# Side-chain swaps in a nanobody against a Flavobacteriaceae receiver domain

The nanobody covered a surface of strands, flanking helices and loops on a response regulator receiver domain-containing protein from Flavobacteriaceae. Hydrophobic patches there lay among charged side chains and exposed backbone.

Target sequence: MKKLQQYIVVDDDRTNNLICEYVIKDWDPQARVQLFLEPELALKNIEENHKDFGFPVLLFLDVNMPSMSGWEFLDIFKTFDDDIKKSFVIYILTSSTEDFSREAEEYPFVSGFLSKPLKKKYLENIELEMEAISE

Starting nanobody: QVQLVETGGGLVQPGGSLRLSCTASGFKISVSSMHWVRQAPGKGLEWLSGIYGLEPYTFYADSVKGRFTISRDNAKNTLYLQMNSLQPDDTAVYFCAKPLLVGNLSGLAYWGQGTQVTVSS

Predicted complex (target, then binder):
């Protein structure tokens, strides 16, 4: 039996979180989707509950959040045990037009940068990448 | 198997240009992030540029911004680095690299053999 695809969305914007859930569930009605308005709670949930997650976990992460930026989130995330980290595929989902060249250099493990709102074509492309690499 | 092969290195005069190529096999570059990294003699690795995603975002280290351009040809499964205004400090072995899609928090996982660029005055 195939494990259900797991998604985590971290964004202080409730509307974006709900749009992400809608698009993901429309794409995959069996998907498990967790939404977090607070990046600190997302980090705690990941560290405490990662063994209950399916593999892989797709993380959609906003950059500009008041209590903790997406980059600060990743600084904490990368200190977690390797068992946790290697289960994740991480996409920055942003409305920002900033040049993130320094962050791309510092966080080479980020799999992609995507413009808000989440689109079905992003999910299609992620699936294609996962299939092309899976051997 | 994933393989990356760099070509296009060589000797060039200061101010000159080169275009590096990285031919990929075992995956489609159109759906993966791809990166250029260099290592000057006796130095550590220096990330130069990355290209991400379907509507590609491209990023550059400050040291090469405005002089280097990353691009790809999806039909040929080939990544490029166009290098202009080369200076002696650009002398290095240049690598293309990619992360694992899953478990990529270990950084760049697949590397080519590298191609030597020498800028001589």
């Amino acid at each position: 039996m195939k494990k259900l695809q797991q998604y985590i969305v971290v964004d202080d914007d409730r509307t974006n979180n709900l749009i992400c859930e809608y698009v993901i569930k429309d794409w995959d009605p069996q998907a498990r989707v967790q939404l977090f308005l607070e990046p600190e709670l997302a980090l705690k949930n990941i560290e405490e509950n990662h063994k209950d997650f399916g593999f892989p976990v797709l993380l959609f992460l906003d950059v500009n959040m008041p209590s903790m930026s997406g980059w600060e989130f990743l600084d904490i995330f990368k200190t977690f045990d390797d068992d946790i980290k290697k289960s994740f595929v991480i996409y920055i989902l942003t409305s920002s037009t900033e040049d993130f060249s320094r962050e791309a250099e510092e966080y080479p493990f980020v799999s992609g940068f995507l413009s808000k709102p989440l689109k079905k074509k992003y999910l299609e492309n992620i699936e294609l990448e996962m299939e092309a690499i899976s051997e | 198997q994933v393989q990356l092969v760099e070509t296009g290195g060589g000797l060039v005069q200061p101010g000159g240009s080169l275009r590096l190529s990285c031919t990929a096999s075992g995956f489609k570059i159109s759906v993966s992030s791809m990166h250029w990294v260099r290592q000057a003699p006796g130095k550590g690795l220096e990330w130069l540029s990355g290209i991400y995603g379907l509507e590609p975002y491209t990023f550059y280290a400050d040291s090469v911004k405005g002089r280097f351009t990353i691009s790809r040809d999806n039909a040929k499964n080939t990544l490029y680095l166009q290098m202009n205004s080369l200076q002696p400090d650009d002398t290095a072995v240049y690598f293309c690299a990619k992360p694992l899609l899953v478990g990529n928090l270990s950084g760049l996982a697949y590397w080519g053999q590298g191609t030597q660029v020498t800028v001589s005055s």

All structures and outcomes here were computed, and none was measured. Each variant was made from the template, meaning the best design up to that point.

## L101W

Binder L101 in CDR3, which rested against target V89, E129 and M130, became tryptophan. The variant ranked lower than the template. It yielded no reliable pose, so crowding by the large ring was only a possible cause.

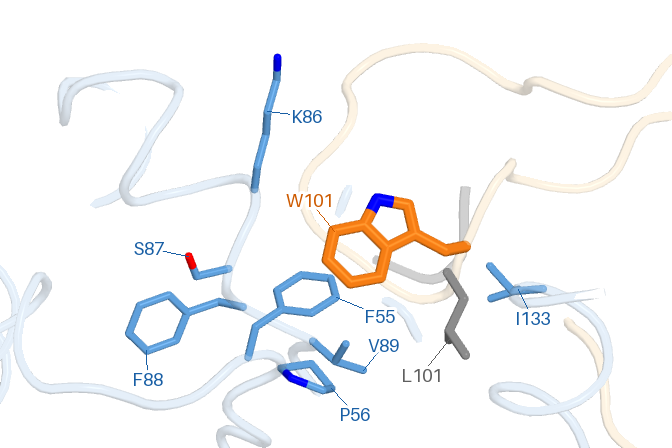
L101W near target F55, V89 and I133, with the old side chain gray, the new one orange and target residues blue. In every panel, a dashed line is a polar contact in that particular model; only those that persist from model to model count as bonds in the text.

## V31H

Histidine replaced V31, a CDR1 residue lying against target E129. This design was predicted to bind more weakly. It could not be placed on the target with confidence, leaving the cause unresolved.

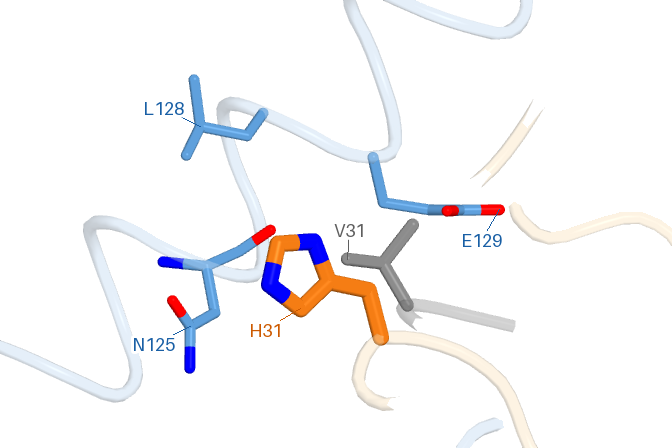
V31H beside target N125, L128 and E129.

## Y57R

In CDR2, Y57 leaned on target F113 and hydrogen-bonded to target S115. With arginine there, the variant scored far above the template and replaced it.

R57 kept the S115 bond and added one to the backbone of target S96, although binder V102 lost contact with target V89. Arginine's long reach and several hydrogen-bond donors probably suited the exposed backbone of this target loop.

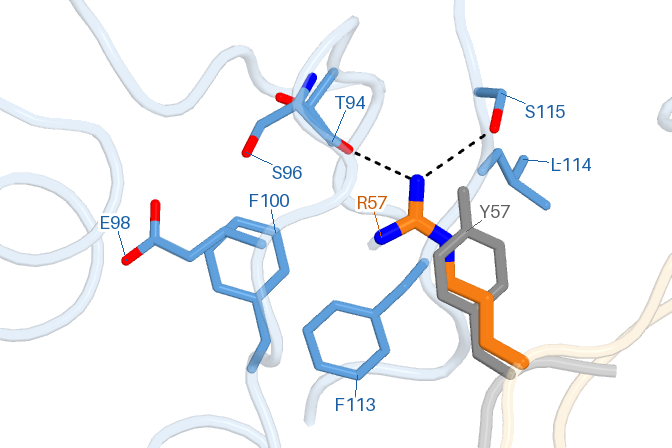
Y57R among target S96, F113 and S115.

## N104T

Threonine was tried at N104, a CDR3 residue hydrogen-bonded to the backbone of target P108. The swap was expected to reduce affinity.

T104 only grazed target F109, and the backbone bond from binder G103 moved from target K86 to F88. The shorter, branched side chain probably could not reach asparagine's partner.

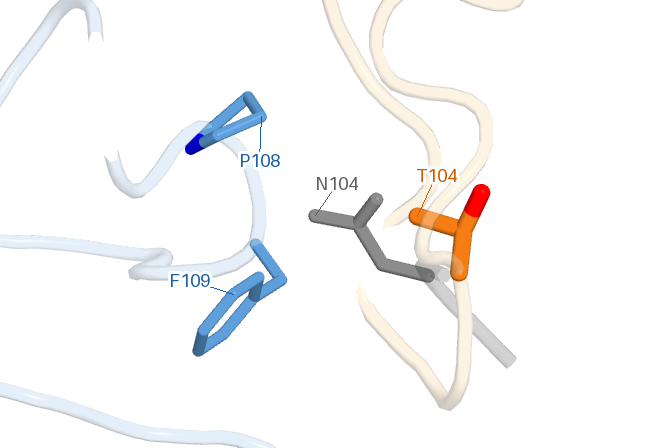
N104T next to target P108 and F109.

## N104F and S106G

Two CDR3 swaps came together: phenylalanine for N104, which bonded to the target P108 backbone, and glycine for S106, which brushed the same proline. The pair scored below the template.

F104 hardly met target K86, G106 had no lasting contact, and binder G103 and L105 both lost their hold on K86. Phenylalanine's inability to replace the hydrogen bond may have mattered, but neither swap was tested alone.

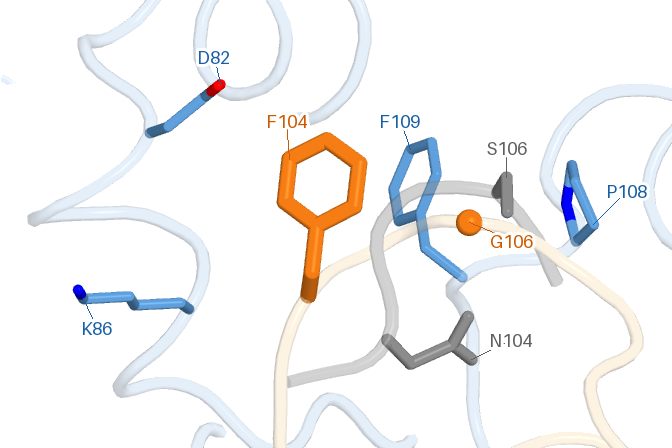
N104F and S106G with target K86, P108 and F109.

## S106P

Binder S106, in light contact with target P108, was changed to proline. Weaker binding was predicted.

P106 touched the target just as lightly, but binder N104 lost its bond to the P108 backbone. Proline restricts the main chain and may have bent CDR3 away from the shape that bond required.

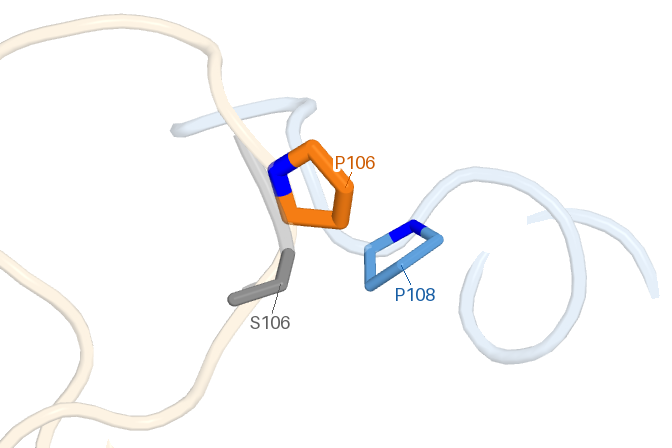
S106P beside target P108.

## S32R

Arginine took the place of S32 in CDR1, a hydrogen-bond partner of target E129. The variant ranked far lower than the template.

No dependable pose emerged. Although arginine complements glutamate in charge, it may have been too long for a space that suited serine.

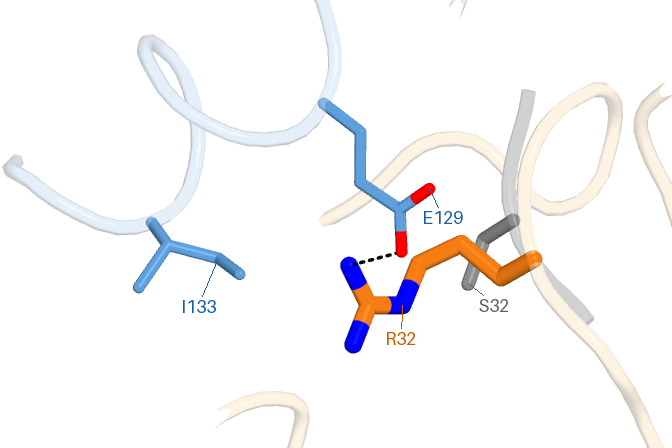
S32R near target E129 and I133.

## E55L

Binder E55 in CDR2, which only skimmed target K119 and Y122 in this template, became leucine. The design was predicted to bind far more weakly.

Its pose was uncertain, and such faint original contacts did not explain so large a drop. Losing a negative charge near the target's lysine was one possible factor.

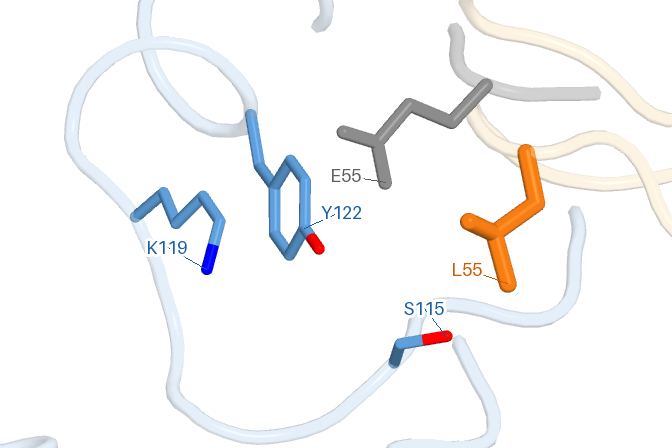
E55L with target S115, K119 and Y122.

## G26V and L54D

Valine replaced G26 in CDR1, at the fringe of target A132, while aspartate replaced L54 in CDR2, which lay against target K121 and N125. Together they scored far below the template.

V26 remained peripheral, and D54 formed a salt bridge with target K121. Elsewhere, the hydrogen bonds from binder R57 to target S115 and from binder N104 to target P108 disappeared. An exposed salt bridge may have been poor compensation for these and for leucine's packing, though the effects of the two swaps could not be separated.

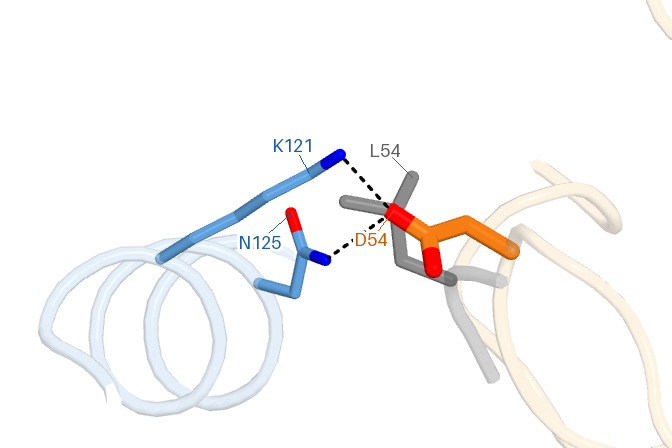
L54D beside target K121 and N125.

## Y52H

In CDR2, Y52 spread across target A104, S111, G112 and F113. Swapping it for histidine was expected to reduce affinity sharply.

H52 retained only G112 and F113, and the bonds from binder R57 to target S115 and binder N104 to target P108 were again lost. The smaller ring apparently gave up coverage without adding a bond in return.

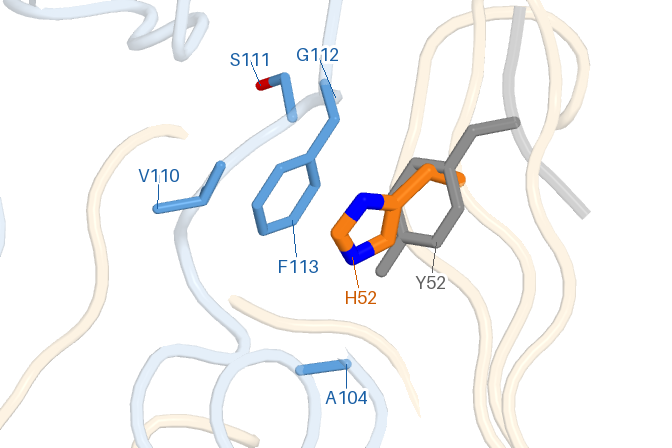
Y52H against target A104, S111, G112 and F113.

## Y52E

The same binder tyrosine, covering target A104 and S111 through F113, was changed to glutamate. This variant ranked about level with the template, which was kept.

E52 also contacted just G112 and F113, but it hydrogen-bonded to the F113 backbone, as binder R57 now did too. These bonds to the target strand plausibly offset the missing ring.

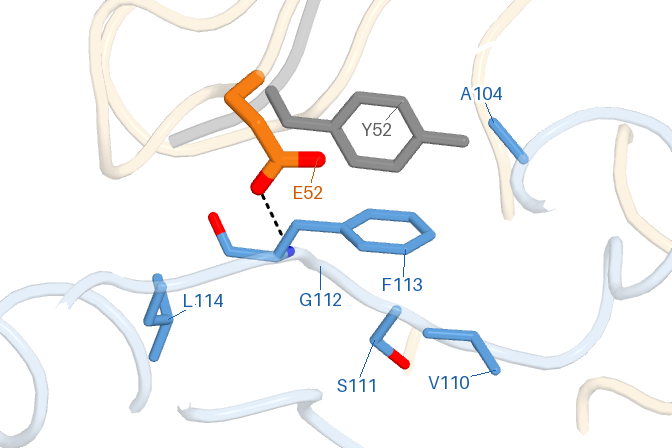
Y52E near target G112, F113 and L114.

## Y52F and L105V

Phenylalanine replaced binder Y52 on that same patch, and valine replaced L105 in CDR3, which sat against target D82, K85 and K86. The combination ranked lower.

F52 kept tyrosine's contacts except target S111, while V105 reached only target K86. Binder R57 traded its bond to target S115 for one to the target E98 backbone. Reduced packing at either swapped position could have contributed.

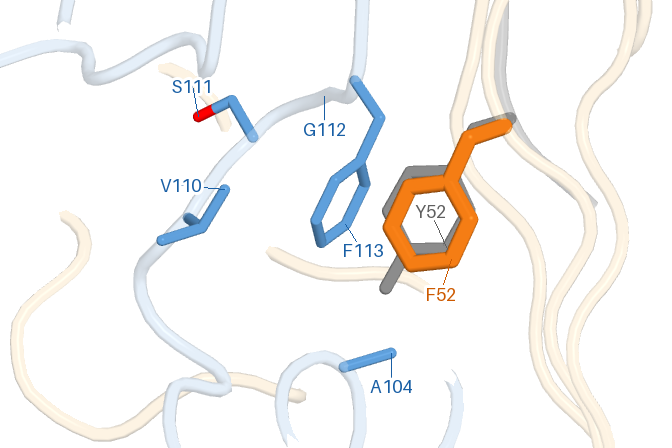
Y52F with target A104, G112 and F113.

## Y52F

On its own, Y52F removed just the hydroxyl from the binder ring lying over target A104 and S111 through F113. Far weaker binding was predicted.

The nanobody shifted, setting F52 against target A104, P108, V110 and F113 and breaking the bonds from binder S32 to target E129 and binder R57 to target S115. The hydroxyl may have helped keep the ring in register. The contacts did not explain why the drop was milder alongside L105V.

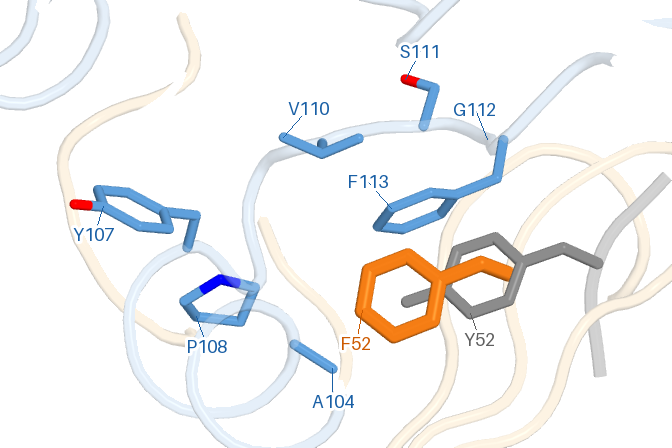
Y52F among target A104, P108, V110 and F113.

## L101Y

Tyrosine was substituted for binder L101, which nestled against target V89, E129 and M130. The result scored far below the template.

Y101 met target V89, M130 and I133, while binder S32 and R57 lost their bonds to target E129 and S115, respectively. Fitting a hydroxyl-tipped ring into this largely nonpolar patch may have strained the wider interface.

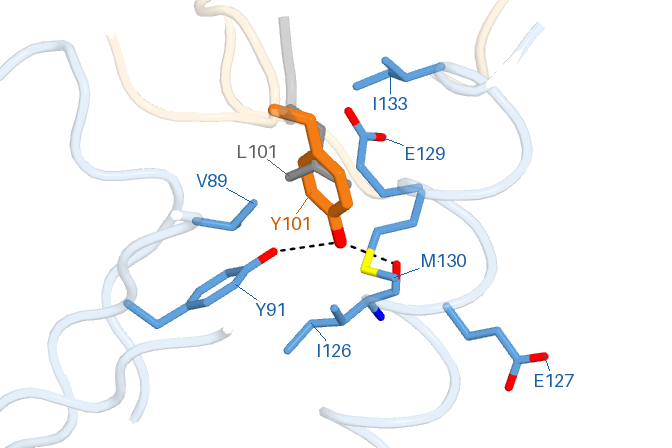
L101Y near target V89, M130 and I133.

## L54F

Binder L54, resting on target K121 and N125, became phenylalanine. The variant was predicted to bind more tightly and became the template, with Y57R carried forward.

F54 settled among target Y91, L114, Y122, N125 and I126. Its ring probably filled this hydrophobic hollow between strands and helix better than leucine had.

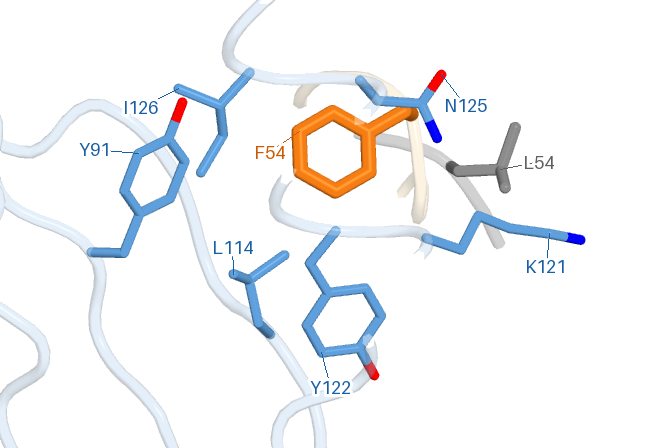
L54F among target Y91, L114, Y122, N125 and I126.

## Y52Q and S106G

Glutamine replaced binder Y52, which covered target A104 and S111 through F113, and glycine replaced binder S106, at the edge of target P108. The pair ranked higher, and both swaps entered the template.

Q52 lay against target G112 and F113, and both it and binder R57 formed hydrogen bonds to the F113 backbone. G106 merely brushed target P108 and F109. Glutamine may have supplied the bond seen with glutamate without the cost of burying a charge, but glycine could also have relaxed CDR3, so the gain belonged to the pair.

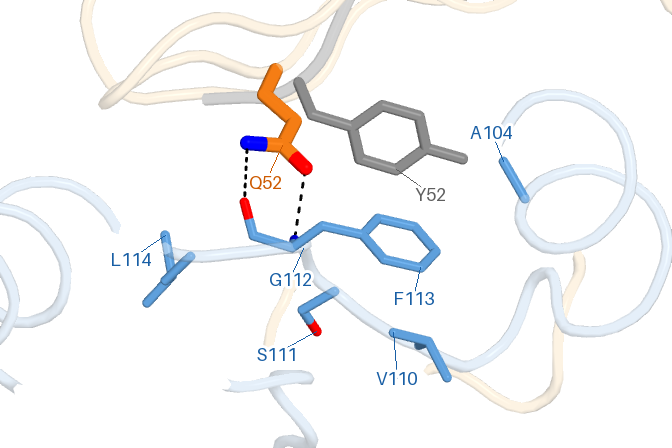
Y52Q beside target G112, F113 and L114.

## L101F

Phenylalanine was placed at binder L101, still in contact with target V89, E129 and M130. Predicted affinity was essentially unchanged, and the template kept leucine.

F101 held those contacts and added target I126 and I133. The patch seemed to tolerate a single nonpolar ring without rewarding the extra bulk.

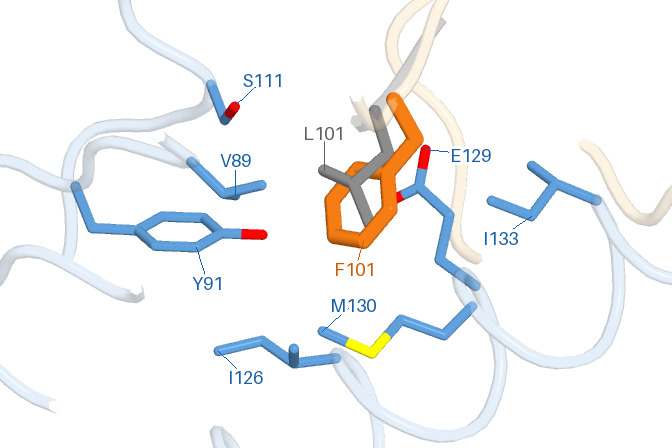
L101F with target V89, I126, E129, M130 and I133.

## Y52Q, L54F, Y57R and S106G together

The best design overall carried these four swaps. It ranked far higher than the starting nanobody, and its interface was predicted with confidence.

Final nanobody: QVQLVETGGGLVQPGGSLRLSCTASGFKISVSSMHWVRQAPGKGLEWLSGIQGFEPRTFYADSVKGRFTISRDNAKNTLYLQMNSLQPDDTAVYFCAKPLLVGNLGGLAYWGQGTQVTVSS

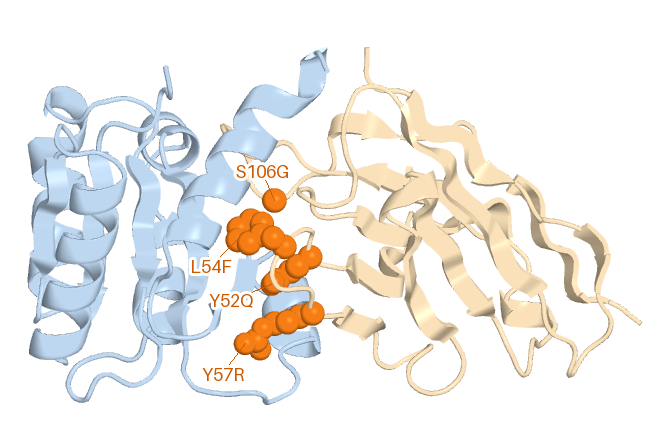
The whole final complex, with the target pale blue, the binder pale orange and side chains that differ from the start as orange spheres.

## What the predictions favored

In CDR2, the predictions favored long polar side chains that reached target backbone: arginine at 57 for target S96 and F113, and glutamine at 52, tested only alongside S106G, for F113. Phenylalanine suited binder position 54, in the hollow by target Y91 and Y122. Binder E55 hydrogen-bonded to target S115 and Y122, while binder F59, never varied, covered target F100 and F113.

In CDR3, they favored leucine or phenylalanine at 101 against target V89 and M130, and asparagine at 104 for the target P108 backbone, with binder G103 and L105 holding target K86. In CDR1, the small V31 and S32 were preferred to the larger residues tried beside target E129.

The binder swaps to avoid, on these predictions, were histidine or phenylalanine at 52, leucine at 55, tyrosine or tryptophan at 101, threonine at 104 and proline at 106. Many lower-ranked variants also lost hydrogen bonds away from the swapped residue, so the favored pattern was to add packing or backbone bonds while leaving the existing network intact.